The starting design is an 89-residue minibinder that meets its target, a DUF3630 domain-containing protein from Colwellia, with three helices.

Starting design: QNFYNRIFTPKHPLKFLIFKEILYSELMKLTGLSYEEVAKILLELYRRGELKKEFHEAFEAVNNGDKKEVEKLKKEMIKKFLEYLEKQQ

Target: MLSKQHTINLISTIDNQITITFNTEWFQEDISTLSQLILSKIFHHQLKEKIIGADRENLRFTWQASEFLLNFDYYSQSCWVNAHDEVSQMTIPALHELLTASSSQ

Here is the predicted structure of the unmutated complex.
Amino acid sequence: MLSKQHTINLISTIDNQITITFNTEWFQEDISTLSQLILSKIFHHQLKEKIIGADRENLRFTWQASEFLLNFDYYSQSCWVNAHDEVSQMTIPALHELLTASSSQ
Amino acid sequence: QNFYNRIFTPKHPLKFLIFKEILYSELMKLTGLSYEEVAKILLELYRRGELKKEFHEAFEAVNNGDKKEVEKLKKEMIKKFLEYLEKQQ
Repeated sequence: MLSKQHTINLISTIDNQITITFNTEWFQEDISTLSQLILSKIFHHQLKEKIIGADRENLRFTWQASEFLLNFDYYSQSCWVNAHDEVSQMTIPALHELLTASSSQ
Repeated sequence: QNFYNRIFTPKHPLKFLIFKEILYSELMKLTGLSYEEVAKILLELYRRGELKKEFHEAFEAVNNGDKKEVEKLKKEMIKKFLEYLEKQQ
């Protein structure tokens, strides 16, 4: 119910990794909602793999023939996207622009 | 109002992930517990609020390059972990 109150706060690229912050503290139970909030803005993405650990979660997805990881770290309240391979790093700026344009609305 | 969640400048997570690997490795070595067992106990301590501040401060310290603070926090976390195990007796 209250999970819909999470919104994206800031999106910034650091060392070719897209770092995402949210408006309030989040918990492991929120990760599925937060990941959908992010991935729903990436039309035509394809989720390939989901790895769930105790304090970390990684989602591997493709977009425009590039491959990325959406990552959550509970202990640091961190969320970031990085390219899965060197070729996909070239698409990070385009993905950043897409996420920034969508979250402003 | 949660001050810590309001305005966060994004920071690079890599140094914190390395810190976590070191902490996990040291705890496994000291206790003989598996990775899964260590992870379960750390999560429980975190959710009780007993390691939450230490993890948040460690994230800041690694990104600031404050090696002495990182070592201090790691030692505090190990101490609390070992105390938890002793209470399970």

All structures and binding effects here are computed rather than measured, and may be mistaken.

In the binder's first helix, P13 and L17 rest against target W80, K20 forms salt bridges with target D55 and D73, and Y24 hydrogen-bonds to target D55. From the second and third helices, binder L43, Y46, F55, H56 and F59 gather around the target's Y74–S76 loop. Binder R47 and K52 pair with target E29 and E25, respectively. Every replacement is made in the binder, on the best design so far.

What do Y4F and K20Q do to the starting design?

Result: The predicted effect is strongly negative, and the mutant cannot be placed reliably on the target. Binder Y4, in the N-terminal loop, had no lasting contact. Neutral glutamine cannot reproduce binder K20's salt bridges to target D55 and D73, which may matter in this pose. The starting design stays.

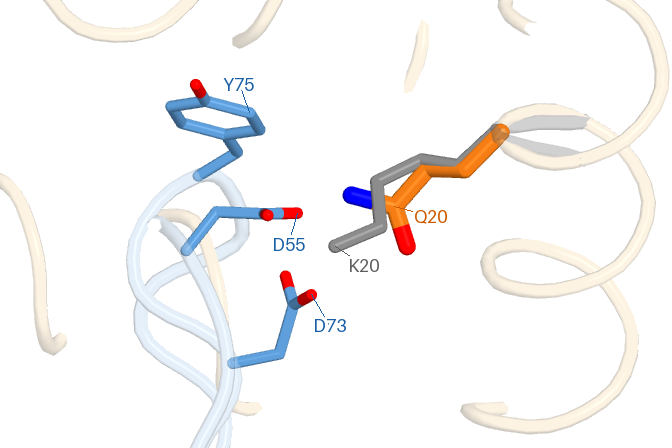
K20Q overlaid on the starting pose near target D55, D73 and Y75, with the old side chain gray, the new one orange and target residues blue. Each close-up shows one of several predicted models, with close polar atoms joined by dashes; the text goes by what most predictions agree on, which may be fewer bonds.

How does a mutant with N5G and H56R compare?

Result: Predicted binding is essentially unchanged, and neither replacement is kept. Binder position 5 makes no stable contact either way. In the third helix, binder R56 gives up the histidine's hydrogen bond to the target Y75 backbone, so that bond seems dispensable.

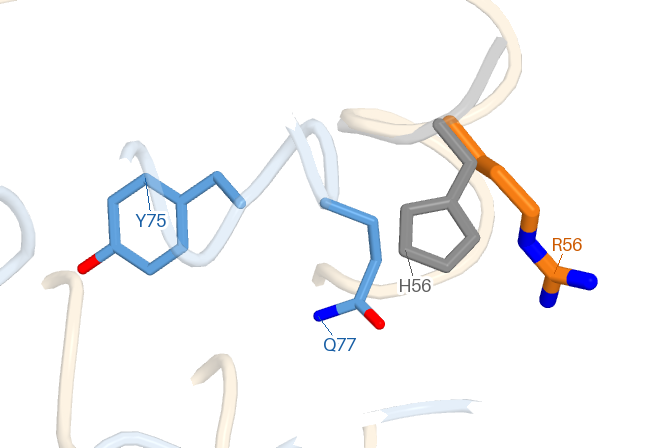
H56R beside target Y75 and Q77.

What happens with F8Y, P13R and L43K together?

Result: This mutant is expected to be a stronger binder. Binder R13 keeps proline's contact with target W80 and adds hydrogen bonds to target Q17 and T19. Binder K43 retains its backbone bond to target Y75 and gains bonds to target Q28 and the A54 backbone. Binder Y8, like the phenylalanine, only grazes the target.

The pose shifts, bringing binder F3 and Y4 onto the target while binder L17 leaves target W80. The long polar side chains plausibly help, though their shares cannot be separated. All three replacements are carried forward.

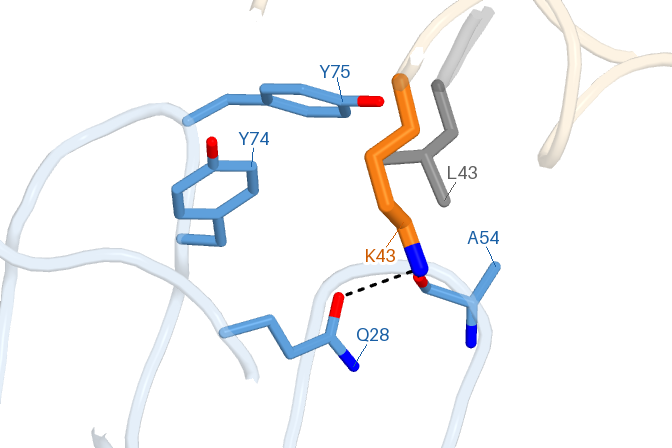
L43K among target Q28, A54, Y74 and Y75.

What do Y4F and K20Q do in this background?

Result: This time the predicted effect is neutral. Binder F4 lies against target N23, T24, E25 and Q77 just as tyrosine did, suggesting the hydroxyl is unnecessary. Binder Q20 trades two salt bridges for a hydrogen bond to target D73 and contact with target Y75. The contacts gained in the previous mutant may cushion that trade. The pair is not kept.

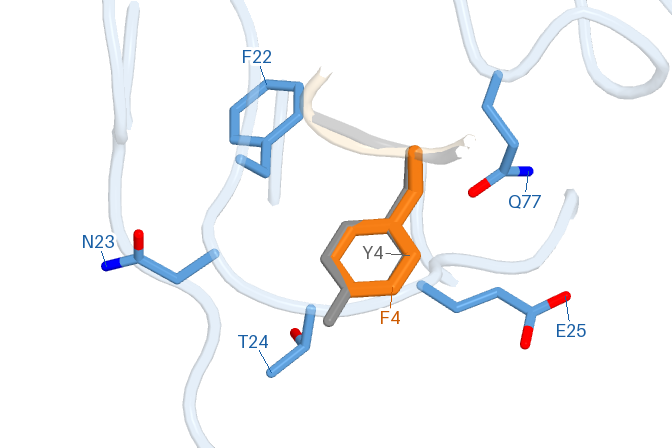
Y4F beside target F22, N23, T24, E25 and Q77.

What follows from Y46M and F55M?

Result: A much weaker binder is expected, and the mutant is dropped. Binder M46 still touches target Y74 and Y75, and binder M55 still touches target Y75, but flexible methionines probably fit these tyrosines less well than flat rings do. Binder K43 also loses its bonds to target Q28 and A54.

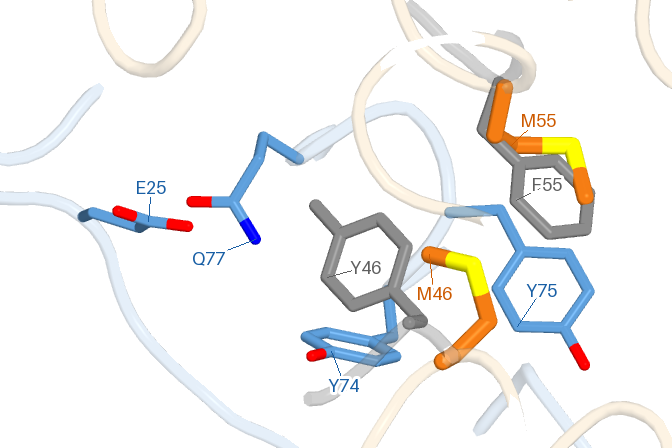
Y46M and F55M near target E25, Y74, Y75 and Q77.

How do P10Y, L17M and R47L fare?

Result: Their predicted effect is negative, so none is retained. Binder Y10 keeps proline's contact with target Q17 but loses target D15. Binder M17 only brushes target R56, where leucine sat against it. Binder L47 touches target F27 but has no charge to pair with target E29. Any of these losses could contribute.

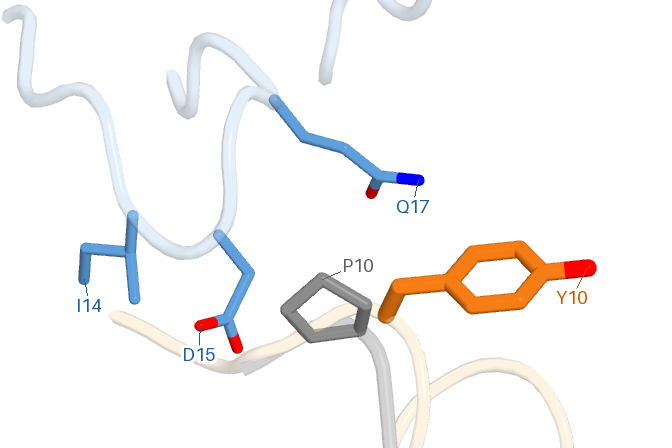
P10Y beside target I14, D15 and Q17.

What is the effect of F16H and Y24K, both in the first helix?

Result: It is predicted to be positive. Binder K24 turns tyrosine's hydrogen bond with target D55 into a salt bridge. Binder H16 merely skims target S76, whereas phenylalanine covered target D73, Y75 and S76. Binder R13 also gains a backbone hydrogen bond to target R56. The new charge pairing is a plausible benefit, although it was not tested alone. This becomes the best design so far.

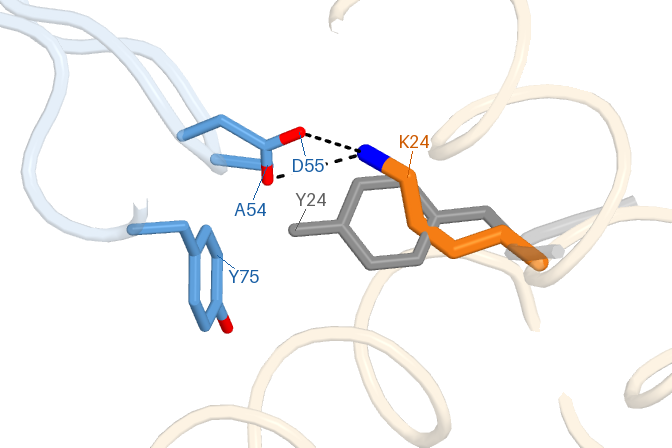
Y24K near target A54, D55 and Y75.

What comes of I7S and R47Y?

Result: The mutant is expected to bind more weakly and is set aside. In the N-terminal loop, binder I7 rested against target L10 and T19, which small, polar serine hardly reaches. Binder Y47 loses both arginine's salt bridge to target E29 and its contact with target F27. Either the lost hydrophobic contact or the lost charge could be responsible.

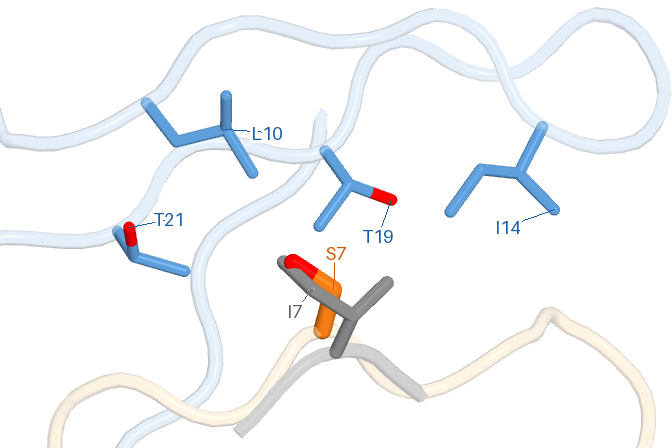
I7S near target L10, I14, T19 and T21.

How does the design respond to H16Q and L17V?

Result: The predicted effect is sharply negative, and both are discarded. Binder position 16 only grazes target S76, before and after. Binder V17, shorter than leucine, keeps little contact with target R56, and binder R13 loses its backbone bond to that residue. These modest changes do not fully explain so large a drop.

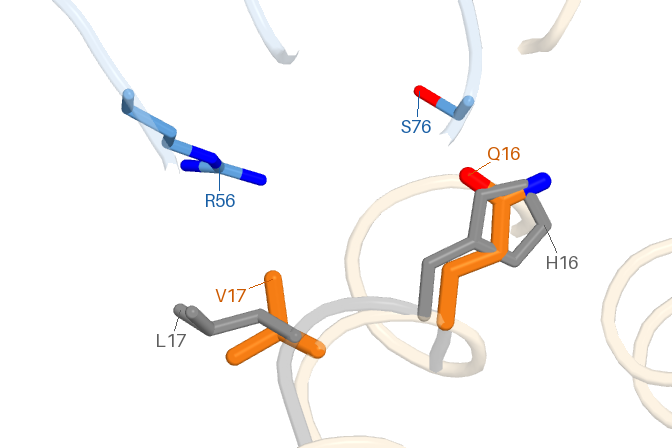
L17V and H16Q near target R56 and S76.

What about R13Y with L17R?

Result: Expected binding is far weaker, with no dependable pose, so the mutant is rejected. Binder R13 had hydrogen-bonded to target Q17 and leaned on target W80, a combination tyrosine may be unable to copy. Arginine at binder position 17 would also put a positive charge beside target R56.

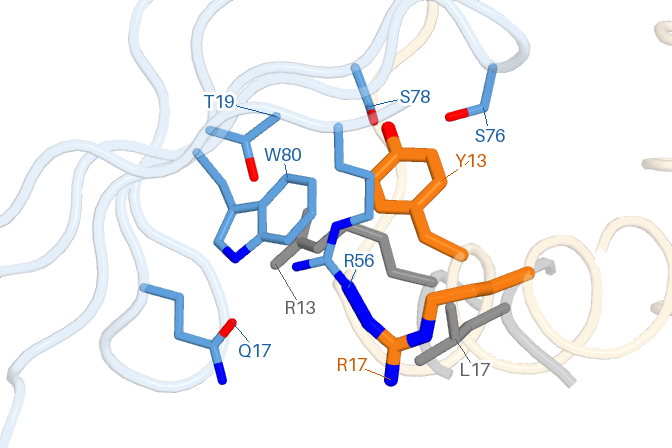
R13Y and L17R with target Q17, T19, R56, S76, S78 and W80.

What happens when L17Q accompanies K20Q?

Result: Predicted binding stays about level, and the pair is not adopted. Binder Q17 contacts target R56 as leucine did. Binder K20 had paired with target D55 and D73, but also sat near the like charge of target R56. Binder Q20 instead hydrogen-bonds to target R56 and D73, so relief from repulsion may offset the lost salt bridges.

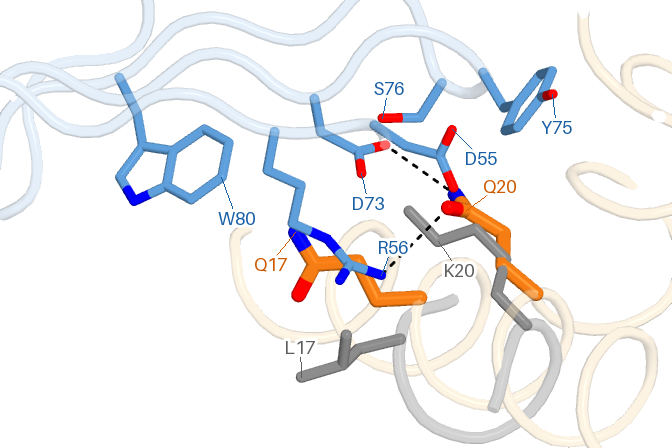
K20Q and L17Q with target D55, R56, D73, Y75, S76 and W80.

Where do R47Y, K52Y and F55Q lead?

Result: This is expected to be a far weaker binder, and its position on the target is uncertain. The replacements remove the charges that paired binder R47 with target E29 and binder K52 with target E25, along with the binder F55 ring against target Y75. Losing these together probably undermines this side of the interface. None is kept.

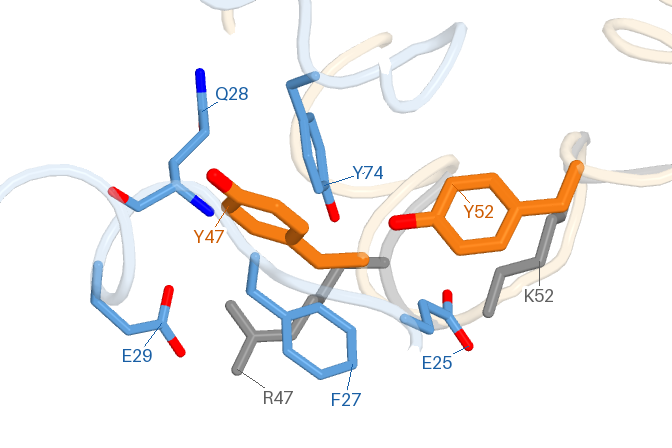
R47Y and K52Y overlaid on the earlier pose, near target E25, F27, Q28, E29 and Y74.

How do R13K, L17F and Y35F affect the design?

Result: The predicted effect is heavily negative, with no trustworthy placement, and the mutant is dropped. Lysine keeps the charge at binder position 13 but lacks arginine's flat, hydrogen-bonding tip, which may suit target Q17 and W80. Binder F17 brings more bulk to the position facing target R56, and binder F35 removes the hydroxyl from a tyrosine that touched target A54. The cause cannot be singled out.

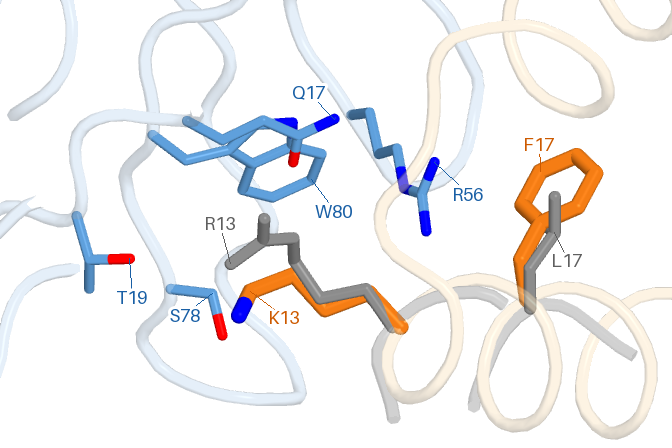
R13K and L17F with target Q17, T19, R56, S78 and W80.

What do R47F and K52N do?

Result: Much weaker binding is predicted, again without a reliable pose, so neither is retained. Neither phenylalanine nor asparagine can form the former salt bridges to target E29 and E25. Binder F55 is intact this time, which suggests that replacing the two charged residues is damaging enough by itself.

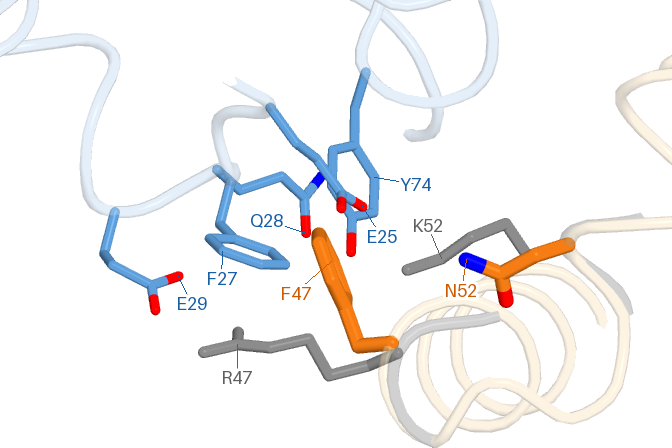
R47F and K52N overlaid on the earlier pose, near target E25, F27, Q28, E29 and Y74.

What happens when L17I accompanies K20Q?

Result: A stronger binder is expected, and both replacements are carried forward. Binder I17 keeps leucine's contact with target R56. Binder Q20 again exchanges lysine's salt bridges for hydrogen bonds to target R56 and D73, and binder E21 now forms a salt bridge with target R56. This mutant differs from the L17Q and K20Q mutant only at position 17, so isoleucine accounts for its predicted edge there, perhaps by fitting the arginine's nonpolar stem better.

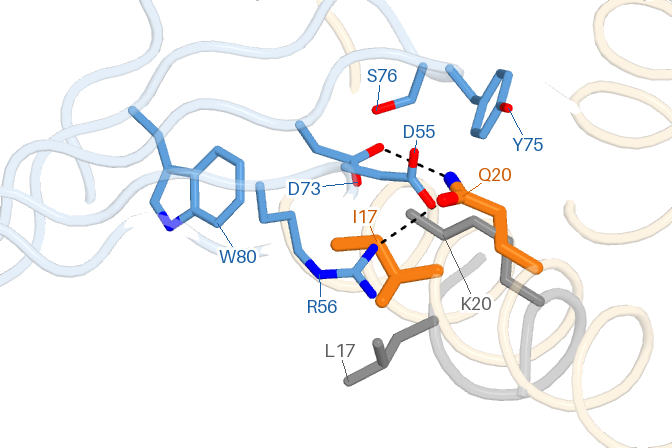
K20Q and L17I with target D55, R56, D73, Y75, S76 and W80.

How does a mutant with R6Y, H16A and F59M perform?

Result: The predicted effect is negative, and it is not kept. Binder Y6 loses arginine's faint contact with target T21, and binder A16 no longer reaches target S76. Binder M59 keeps phenylalanine's contact with target S76 and adds target Y75. The pose shifts, pulling binder F3 from target Q77 and binder Y4 from target N23 and T24, which may explain the decline.

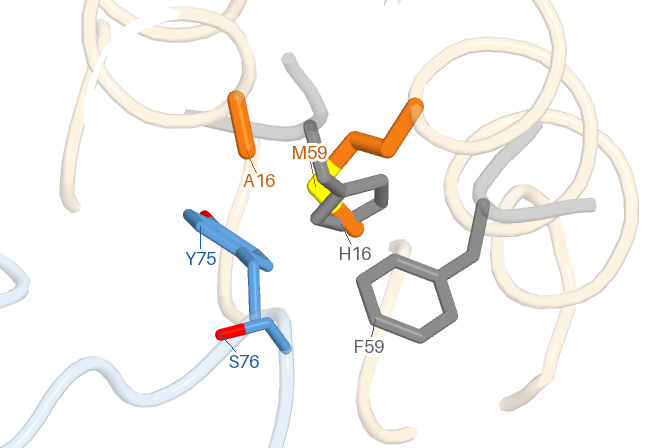
F59M and H16A beside target Y75 and S76.

What is the outcome of R13K with Q20R?

Result: The mutant is expected to be a much weaker binder and is discarded. Binder K13 still touches target S78 and W80 but loses the hydrogen bond to target Q17. Binder R20 forms salt bridges with target D55 and D73, yet replaces glutamine's bond to target R56 with a like-charge encounter. The pose shifts too. Since lysine served at position 20 in earlier designs, positive charge there is unlikely to be the whole explanation.

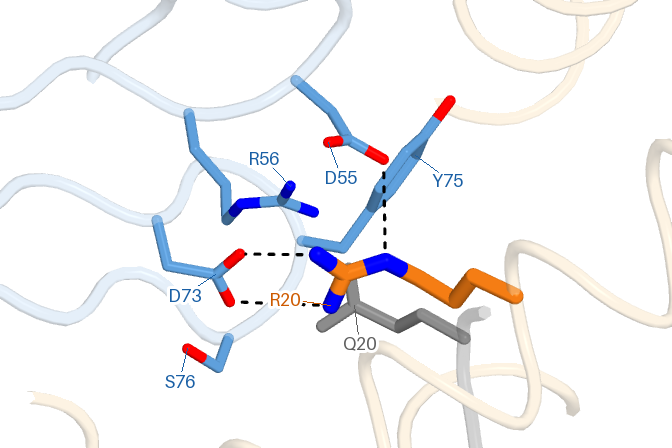
Q20R among target D55, R56, D73, Y75 and S76.

What do Y4F, K43L and F55Y do together?

Result: There is no clear change in predicted binding, and they are not adopted. Binder F4 and Y55 preserve their predecessors' contacts. Binder L43 loses lysine's hydrogen bonds to target Q28 and A54 and its salt bridge to target D55, but touches target Q28 and Y74 and keeps the backbone bond to target Y75. Lysine therefore seems optional here.

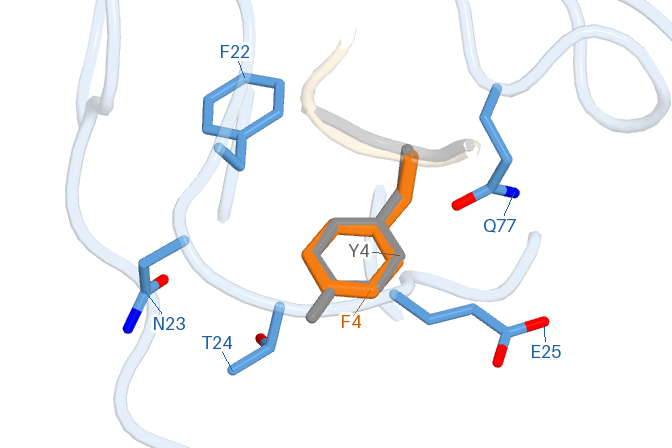
Y4F next to target F22, N23, T24, E25 and Q77.

The best design overall carries F8Y, P13R, F16H, L17I, K20Q, Y24K and L43K. It is predicted to bind far more strongly than the starting design, and its interface is modelled with confidence.

Final design: QNFYNRIYTPKHRLKHIIFQEILKSELMKLTGLSYEEVAKILKELYRRGELKKEFHEAFEAVNNGDKKEVEKLKKEMIKKFLEYLEKQQ

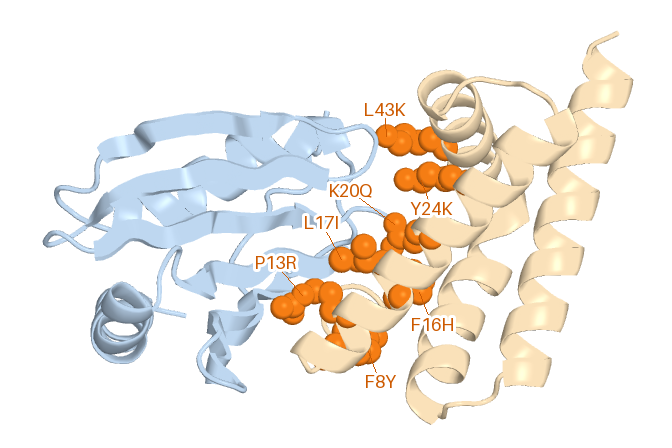
The whole final complex, with the target pale blue, the binder pale orange and side chains that differ from the start as orange spheres.

For this target, the predictions favor aromatic rings at binder positions 46 and 55 against the target's Y74–Y75 patch, and positive charges at binder 47 and 52 facing target E29 and E25. They favor arginine at binder 13, spanning target Q17 and W80. Around target D55, R56 and D73, the preferred binder combination is I17, Q20, E21 and K24, which suits a surface carrying both charges. In the binder's N-terminal loop, either tyrosine or phenylalanine serves at position 4, and I7 supplies hydrophobic contact with target L10. Binder position 43 accepts lysine or leucine.

The predictions disfavor replacing binder R13, even with lysine, removing the charges at binder 47 and 52, and losing the rings at binder 46 and 55. Valine, methionine, phenylalanine and arginine at binder 17 also appear only in mutants expected to bind more weakly. Because replacements were made in groups, these preferences remain inferences, and the same pair can behave differently once the pose changes.